The surface covered by this 80-residue minibinder, on a gas vesicle synthesis protein from Streptomyces, combines a leucine-rich helical patch with a short strand and its neighbouring loops. All structures and effects described here come from a computational assessment of the predicted interface, and none is measured.

Target sequence: MRVRPSFGPAPRAGAPRARQGGEAEATHPFAEEDPMSATAPDMATYVYAVRRCGGDVHLTGHPEGAMVRLLPFGALVAVVQDVPLRALGGPAALRRLLAPELLEPLGRLHRELVHAAGATGPTVALPVGTCYANDVRARAALEEQEERFGAALHRVTGTARATGRVERDTLARKQP

Starting binder: MQRFRRTDLDFNELVVEIDEDANAARVRRPDGTLLAETSLRMRAADVEMAAAYIDPAGGTVEFATLNKYGDINLYVIPRQ

Backbone model:
């Protein structure tokens, strides 16, 4: 198809790809059955950032995901993307998400998207790796924190157009 | 307290403890050595699976949680 830059360009050569230990055995830990998740969605709602409504959003996200889009919640919108669970490690392979060859590119694309969004208006980032099973779950979780997001957006709206940052110290200092 | 014992990608055996009372997670070695600790961004009672990884460059522990609804969170914490 197209010439496509791979996500982990640099250190691909020396890294063994979690080589399957056993060969020959009929057992395989990889989940390659027919759509064993046929009843469960294969996609998650990945959340990058929060903004107020409006603005033109032409953002590039995870290359295996759908188009980046806006998800309304209350008076705000979230910048989100449908991303395949397998690209995020998935439930059966959660530790694969933590592999540097997946995590570093995810962190970079997340930061780059938030930076681009911030250039078009006040934007508050969520932590890297914030995923929900679907839009309903994402909206519910975001609505629970709408007041906090509104306050963070208000702080950045009163200044020059800068990439918004959610200060983590509020969460860290206020132990639940 | 839930505990999730996993071998990471560099073959370290790690334990992720989910503390419902504090709504927090701790990453330990099997001998009990604490490597990292942080508050969770999902309800600890809902956590169904967790895994961790020690960054071989040395400064951080990464871990992820999955809840019973299919939500995933990722954490990158300075190593103690």
């Amino acid at each position: 198809m197209r010439v496509r830059p791979s996500f982990g360009p640099a250190p691909r050569a020396g890294a063994p790809r979690a080589r399957q230990g056993g060969e020959a055995e009929a057992t395989h830990p990889f989940a390659e059955e027919d759509p064993m998740s046929a009843t469960a969605p294969d996609m998650a709602t990945y959340v990058y950032a929060v903004r107020r409504c409006g603005g033109d959003v032409h953002l590039t996200g995870h290359p295996e995901g759908a188009m980046v889009r806006l998800l309304p919640f209350g008076a705000l919108v979230a910048v989100v993307q449908d991303v395949p669970l397998r690209a995020l490690g998935g439930p059966a392979a959660l530790r694969r998400l933590l592999a540097p060859e997946l995590l570093e590119p995810l962190g970079r694309l997340h930061r780059e998207l938030v930076h681009a969004a911030g250039a078009t208006g006040p934007t508050v980032a969520l932590p890297v790796g914030t995923c929900y099973a679907n839009d309903v779950r994402a909206r519910a979780a975001l609505e629970e924190q709408e007041e906090r997001f509104g306050a963070a957006l208000h702080r950045v709206t009163g200044t020059a157009r800068a990439t918004g940052r959610v200060e983590r110290d509020t969460l860290a200092r206020k132990q639940p | 307290m839930q505990r999730f014992r996993r071998t990471d990608l560099d073959f370290n055996e790690l334990v992720v403890e989910i503390d419902e009372d504090a709504n927090a997670a701790r990453v330990r070695r099997p001998d009990g050595t604490l490597l990292a600790e942080t508050s969770l961004r999902m309800r600890a009672a809902d956590v169904e699976m967790a895994a961790a990884y020690i960054d071989p460059a040395g400064g951080t522990v990464e871990f992820a949680t999955l809840n019973k609804y299919g939500d995933i969170n990722l954490y990158v914490i300075p190593r103690q």

Each round modifies the template, meaning the best design so far. Residues belong to the binder unless assigned to the target.

The first round combines alanine 64 to phenylalanine with asparagine 67 to tyrosine, and scoring places the pair far below the template. Ala64 rests on target Leu94 and Asn67 grazes target Arg137, whereas the variant cannot be placed reliably. Crowding by a new ring is plausible, though either substitution could be responsible.

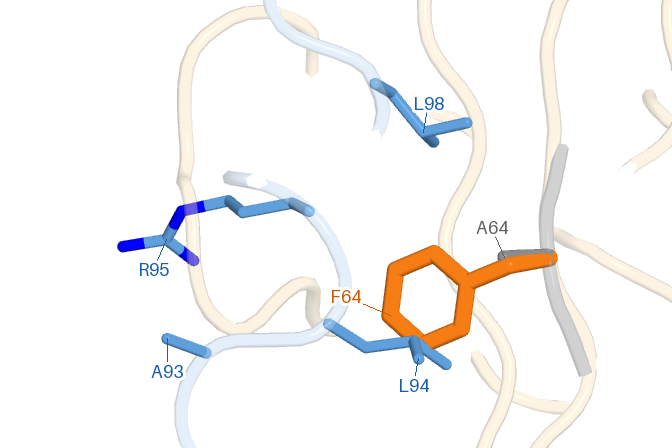
Alanine 64 to phenylalanine is overlaid on the template pose near target Leu94 and Leu98, with the old side chain gray, the new orange and target residues blue. In every panel, a dashed line is a polar contact in that particular model; the discussion ignores those that don't recur across predictions.

Modelling suggests that, upon changing valine 76 to isoleucine, the binder gains affinity. Neither side chain makes a consistent target contact, so although the pose shifts, the contacts do not explain the gain. This variant becomes the template.

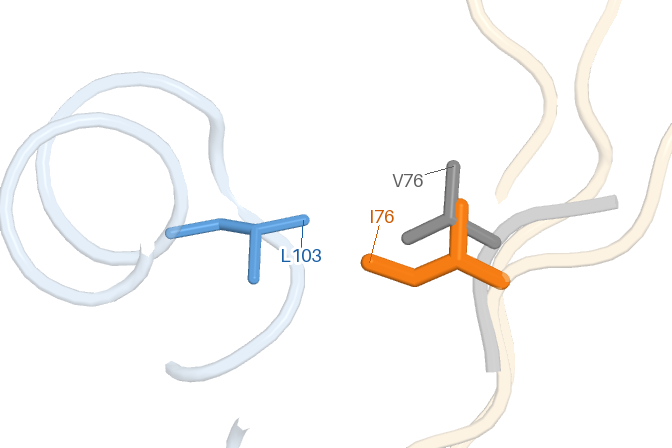
Valine 76 to isoleucine is shown with target Leu103.

With glycine 70 to tyrosine introduced, predicted affinity falls steeply. Gly70 lightly brushes target Tyr132 and Ala133, and no dependable complex emerges without it. Glycine may permit a backbone shape or close approach that tyrosine cannot.

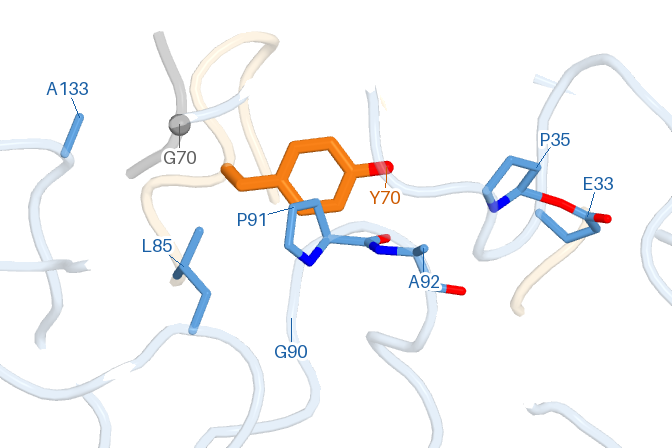
Glycine 70 to tyrosine is overlaid on the template pose near target Pro35, Pro91 and Ala133.

Methionine 49 to histidine with alanine 64 to arginine scores far below the template. Met49 skims target Pro91 and Leu94, and Ala64 sits against target Leu94 and Leu98. The variant's placement is uncertain, perhaps because polar side chains now face a nonpolar patch.

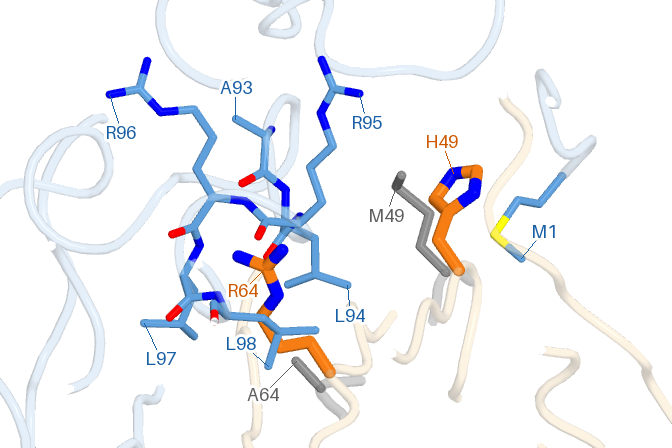
Methionine 49 to histidine and alanine 64 to arginine are overlaid on the template pose near target Leu94 and Leu98.

Upon changing phenylalanine 11 to arginine and tyrosine 53 to leucine, the binder loses much of its modelled affinity. Phe11 has no regular partner on the target, while Tyr53 lies against target Leu98 and Pro100. Losing the tyrosine ring may explain why no convincing pose remains, but its effect is not isolated.

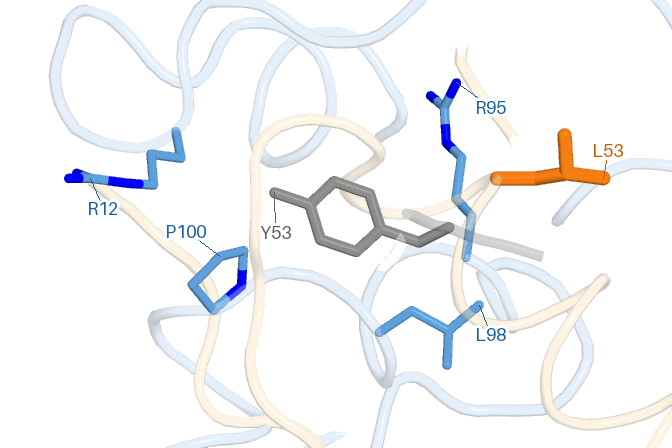
Tyrosine 53 to leucine is overlaid on the template pose near target Leu98 and Pro100.

With phenylalanine 11 to glycine and leucine 74 to isoleucine introduced, predicted affinity rises sharply. Position 11 still makes no lasting contact. Ile74 keeps the backbone hydrogen bond to target Gly129 and the packing against target Leu103, but exchanges target Val128 for Leu97. Its branching may suit the shifted pose, although Ala64 and Leu66 lose some packing and Gly11 could act indirectly. Both substitutions enter the template.

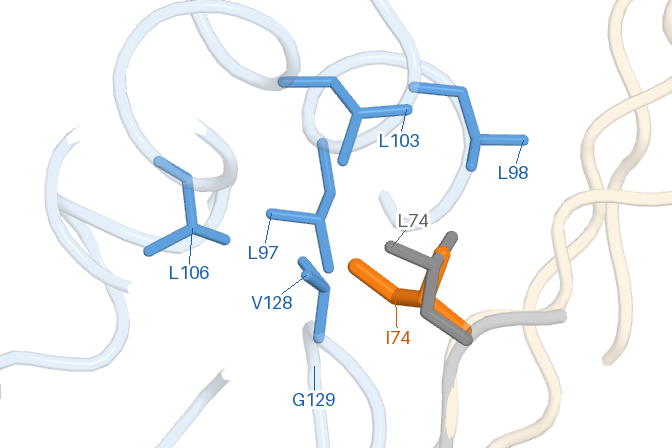
Leucine 74 to isoleucine is shown with target Leu97, Leu103, Val128 and Gly129.

Scoring places arginine 6 to leucine with methionine 49 to phenylalanine about level with the template, which is retained. Leu6 removes a positive charge near target Arg95, and position 49 moves from target Leu94 to Pro91. Any relief of repulsion appears small or offset by the repacking.

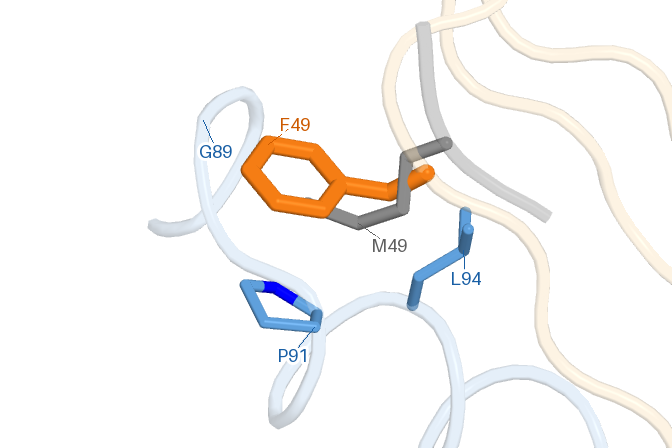
Methionine 49 to phenylalanine is shown with target Gly89, Pro91 and Leu94.

Modelling of tyrosine 69 to aspartate indicates a large loss of affinity. Tyr69 lies against target Arg137, and although aspartate could in principle pair with arginine, the variant finds no reliable pose. A broad aromatic face seems more useful here than another negative charge.

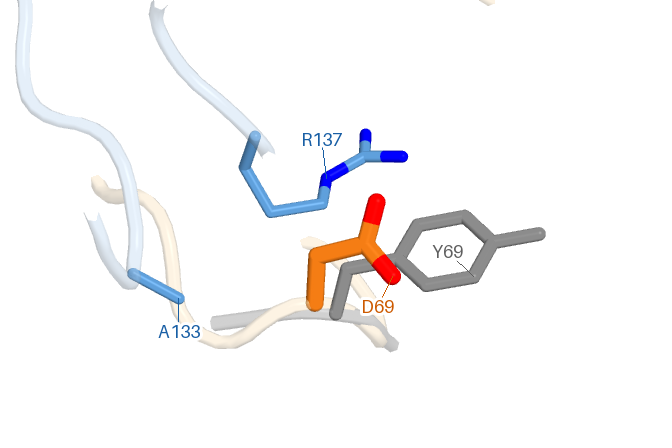
Tyrosine 69 to aspartate is overlaid on the template pose near target Ala133 and Arg137.

With glutamate 62 to valine and aspartate 71 to leucine in place, computed affinity drops heavily. Glu62 leans on target Leu103. Asp71 contacts target Tyr132, hydrogen bonds to the backbone of target Ala133 and forms a salt bridge with target Arg137. Leucine can make neither polar interaction, a likely but unisolated reason why the complex becomes uncertain.

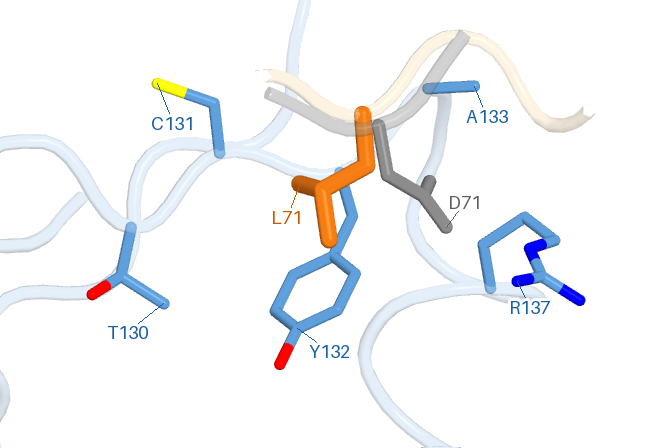
Aspartate 71 to leucine is overlaid on the template pose near target Tyr132, Ala133 and Arg137.

In the next round, methionine 49 to phenylalanine with alanine 52 to valine scores roughly level with the template and is not kept. Phe49 reaches target Pro91 as well as Leu94, while position 52 stays marginal to target Leu98. Leu66 loses target Leu94 and Asp55 approaches target Glu104, so gains and costs may cancel.

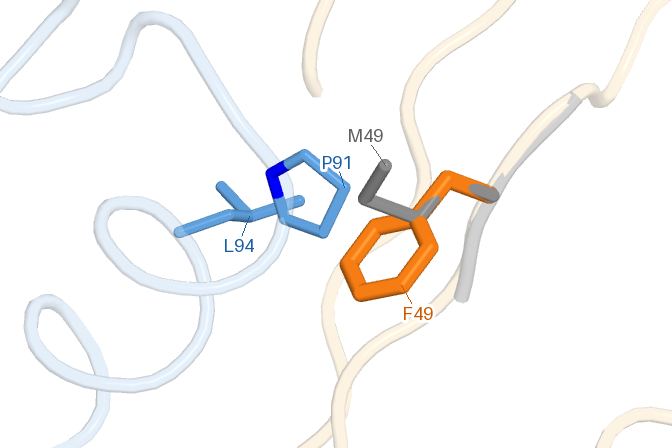
Methionine 49 to phenylalanine is shown in the variant's pose with target Pro91 and Leu94.

Upon changing glycine 58 to lysine and phenylalanine 63 to leucine, the binder is predicted to gain affinity. Lys58 just reaches target Glu104, possibly offsetting the like charge of Asp55, which also moves close. Position 63 still only grazes target Leu98, but its neighbours Glu62 and Ala64 now settle against that leucine. Neither substitution can be credited alone, and both are carried forward.

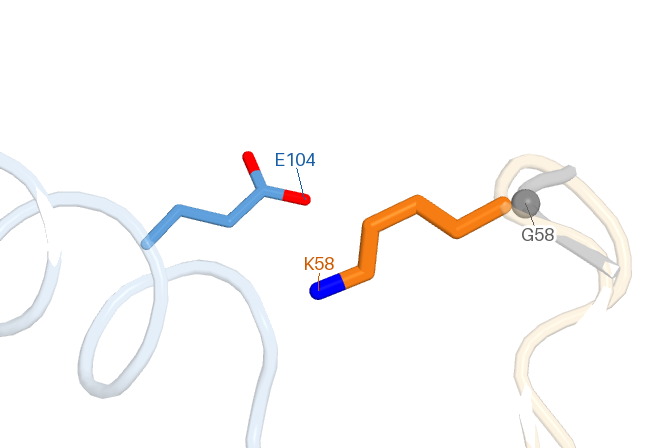
Glycine 58 to lysine is shown in the variant's pose with target Glu104.

With asparagine 73 to phenylalanine introduced, expected affinity holds steady. The ring covers target Thr130 and Tyr132, on a strand that asparagine merely skims, but Ile74 loses target Leu98. The extra contact brings no evident net benefit, and the template stands.

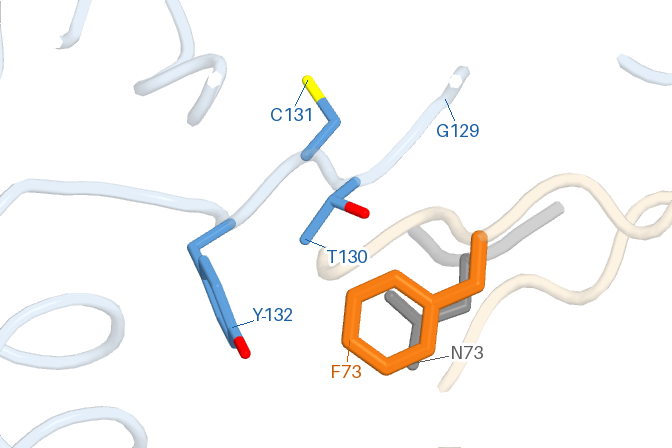
Asparagine 73 to phenylalanine is shown with target Gly129 through Tyr132.

Scoring puts leucine 9 to proline with glutamate 48 to threonine below the template. Leu9 rests on target Arg95 and Ala99, and Glu48 hydrogen bonds to target Ser37 and Thr39. Neither replacement maintains these contacts, and Thr7 loses its backbone hydrogen bond to target Arg95, so either site could contribute.

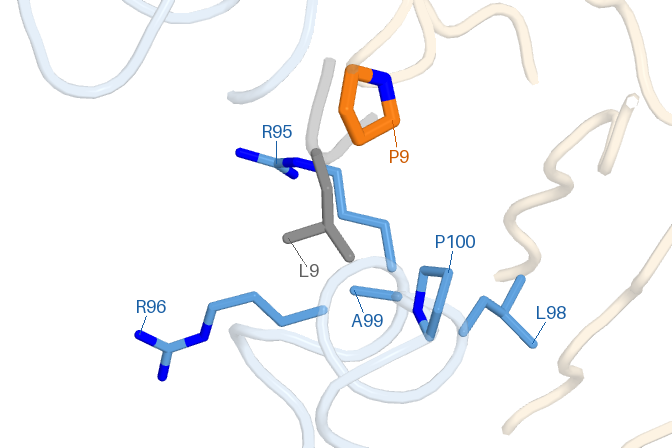
Leucine 9 to proline is shown with target Arg95 and Ala99.

Modelling suggests that alanine 64 to arginine with leucine 66 to phenylalanine costs much affinity. Arg64 gives up target Leu98 and hydrogen bonds to the backbone of target Leu88, while Phe66 trades target Ala40 for Pro91. Thr7, Leu9 and Ala51 all lose contacts with target Arg95, as though the larger side chains displace the binder along the helix.

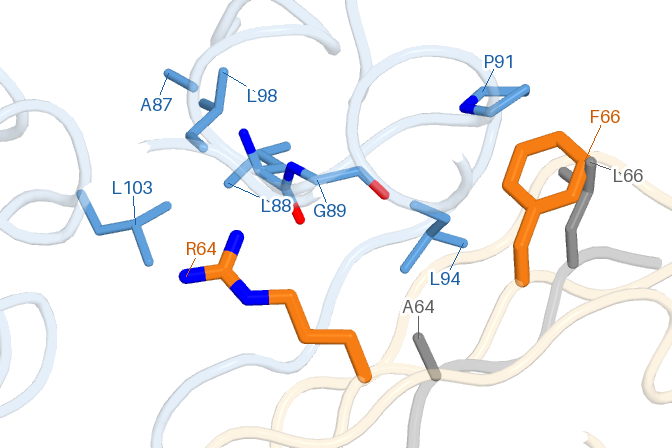
Alanine 64 to arginine and leucine 66 to phenylalanine are shown with target Leu88, Pro91, Leu94 and Leu98.

With isoleucine 74 to tyrosine introduced, predicted affinity falls markedly. Tyr74 still meets target Leu103 and Gly129, but loses target Leu98 and the backbone hydrogen bond. A site that accepts leucine and isoleucine is probably too tight for the ring.

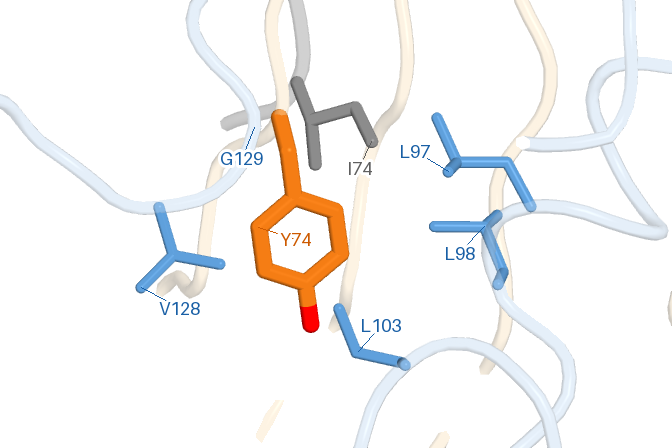
Isoleucine 74 to tyrosine is shown with target Leu98, Leu103 and Gly129.

Leucine 63 to arginine scores far below the template. The slight contact of Leu63 with target Leu98 hardly explains why the variant lacks a reliable pose. Since phenylalanine and leucine are both accommodated, the position may support the binder's own hydrophobic core.

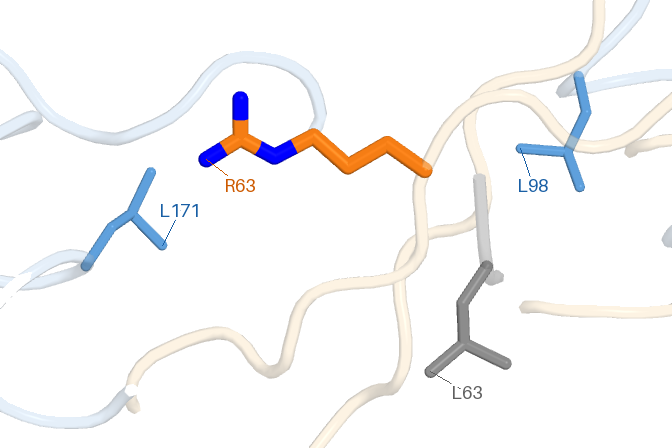
Leucine 63 to arginine is overlaid on the template pose near target Leu98 and Leu171.

Upon changing glutamate 37 to glutamine and glutamate 48 to histidine, the binder retains its modelled affinity, and the template is unchanged. Position 37 has no consistent target contact in either form. His48 loses the hydrogen bonds to target Ser37 and Thr39, which suggests that they are dispensable and that Pro9 was the likelier cause of the earlier decline.

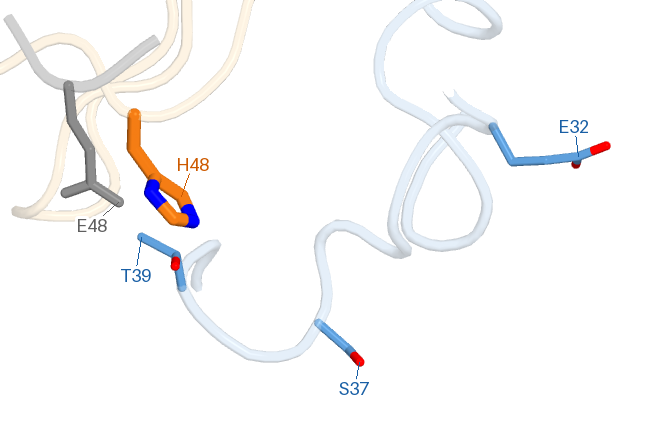
Glutamate 48 to histidine is shown with target Glu32, Ser37 and Thr39.

The best design carries phenylalanine 11 to glycine, glycine 58 to lysine, phenylalanine 63 to leucine, leucine 74 to isoleucine and valine 76 to isoleucine. It ranks far above the start, and its interface is predicted with confidence.

Final binder: MQRFRRTDLDGNELVVEIDEDANAARVRRPDGTLLAETSLRMRAADVEMAAAYIDPAKGTVELATLNKYGDINIYIIPRQ

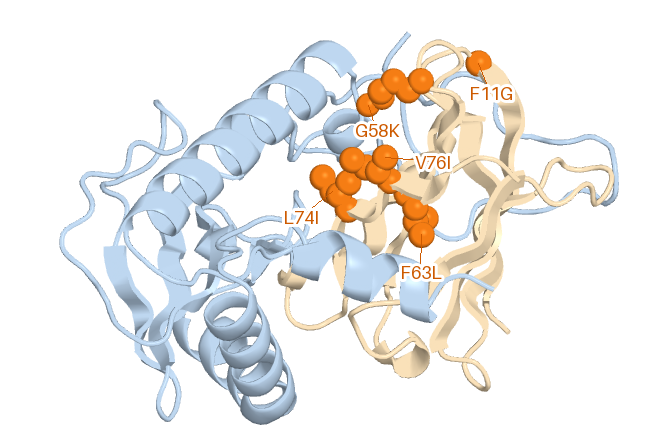
The final complex shows the target in pale blue and the binder in pale orange, with substituted side chains as orange spheres.

Against this target, the predictions favor a compact, largely nonpolar sheet face over target Leu94, Leu97, Leu98 and Leu103. This means small residues at 51 and 64, aliphatic ones at 66, 72 and 74, and Tyr53 and Leu9 alongside. The backbones of Ile72 and Ile74 pair with target Cys131 and Gly129, while an aromatic residue at 69 and a carboxylate at 71 engage target Arg137, with glycine between them. Isoleucine at 76 and a hydrophobic residue at 63 are favored despite little direct contact, whereas positions 48, 49 and 73 allow some variation. The predictions disfavor tyrosine at 70 or 74, aspartate at 69 and arginine at 63. On the weaker evidence of paired substitutions, they also argue against bulk or charge at 64, proline at 9 and removal of Tyr53 or Asp71.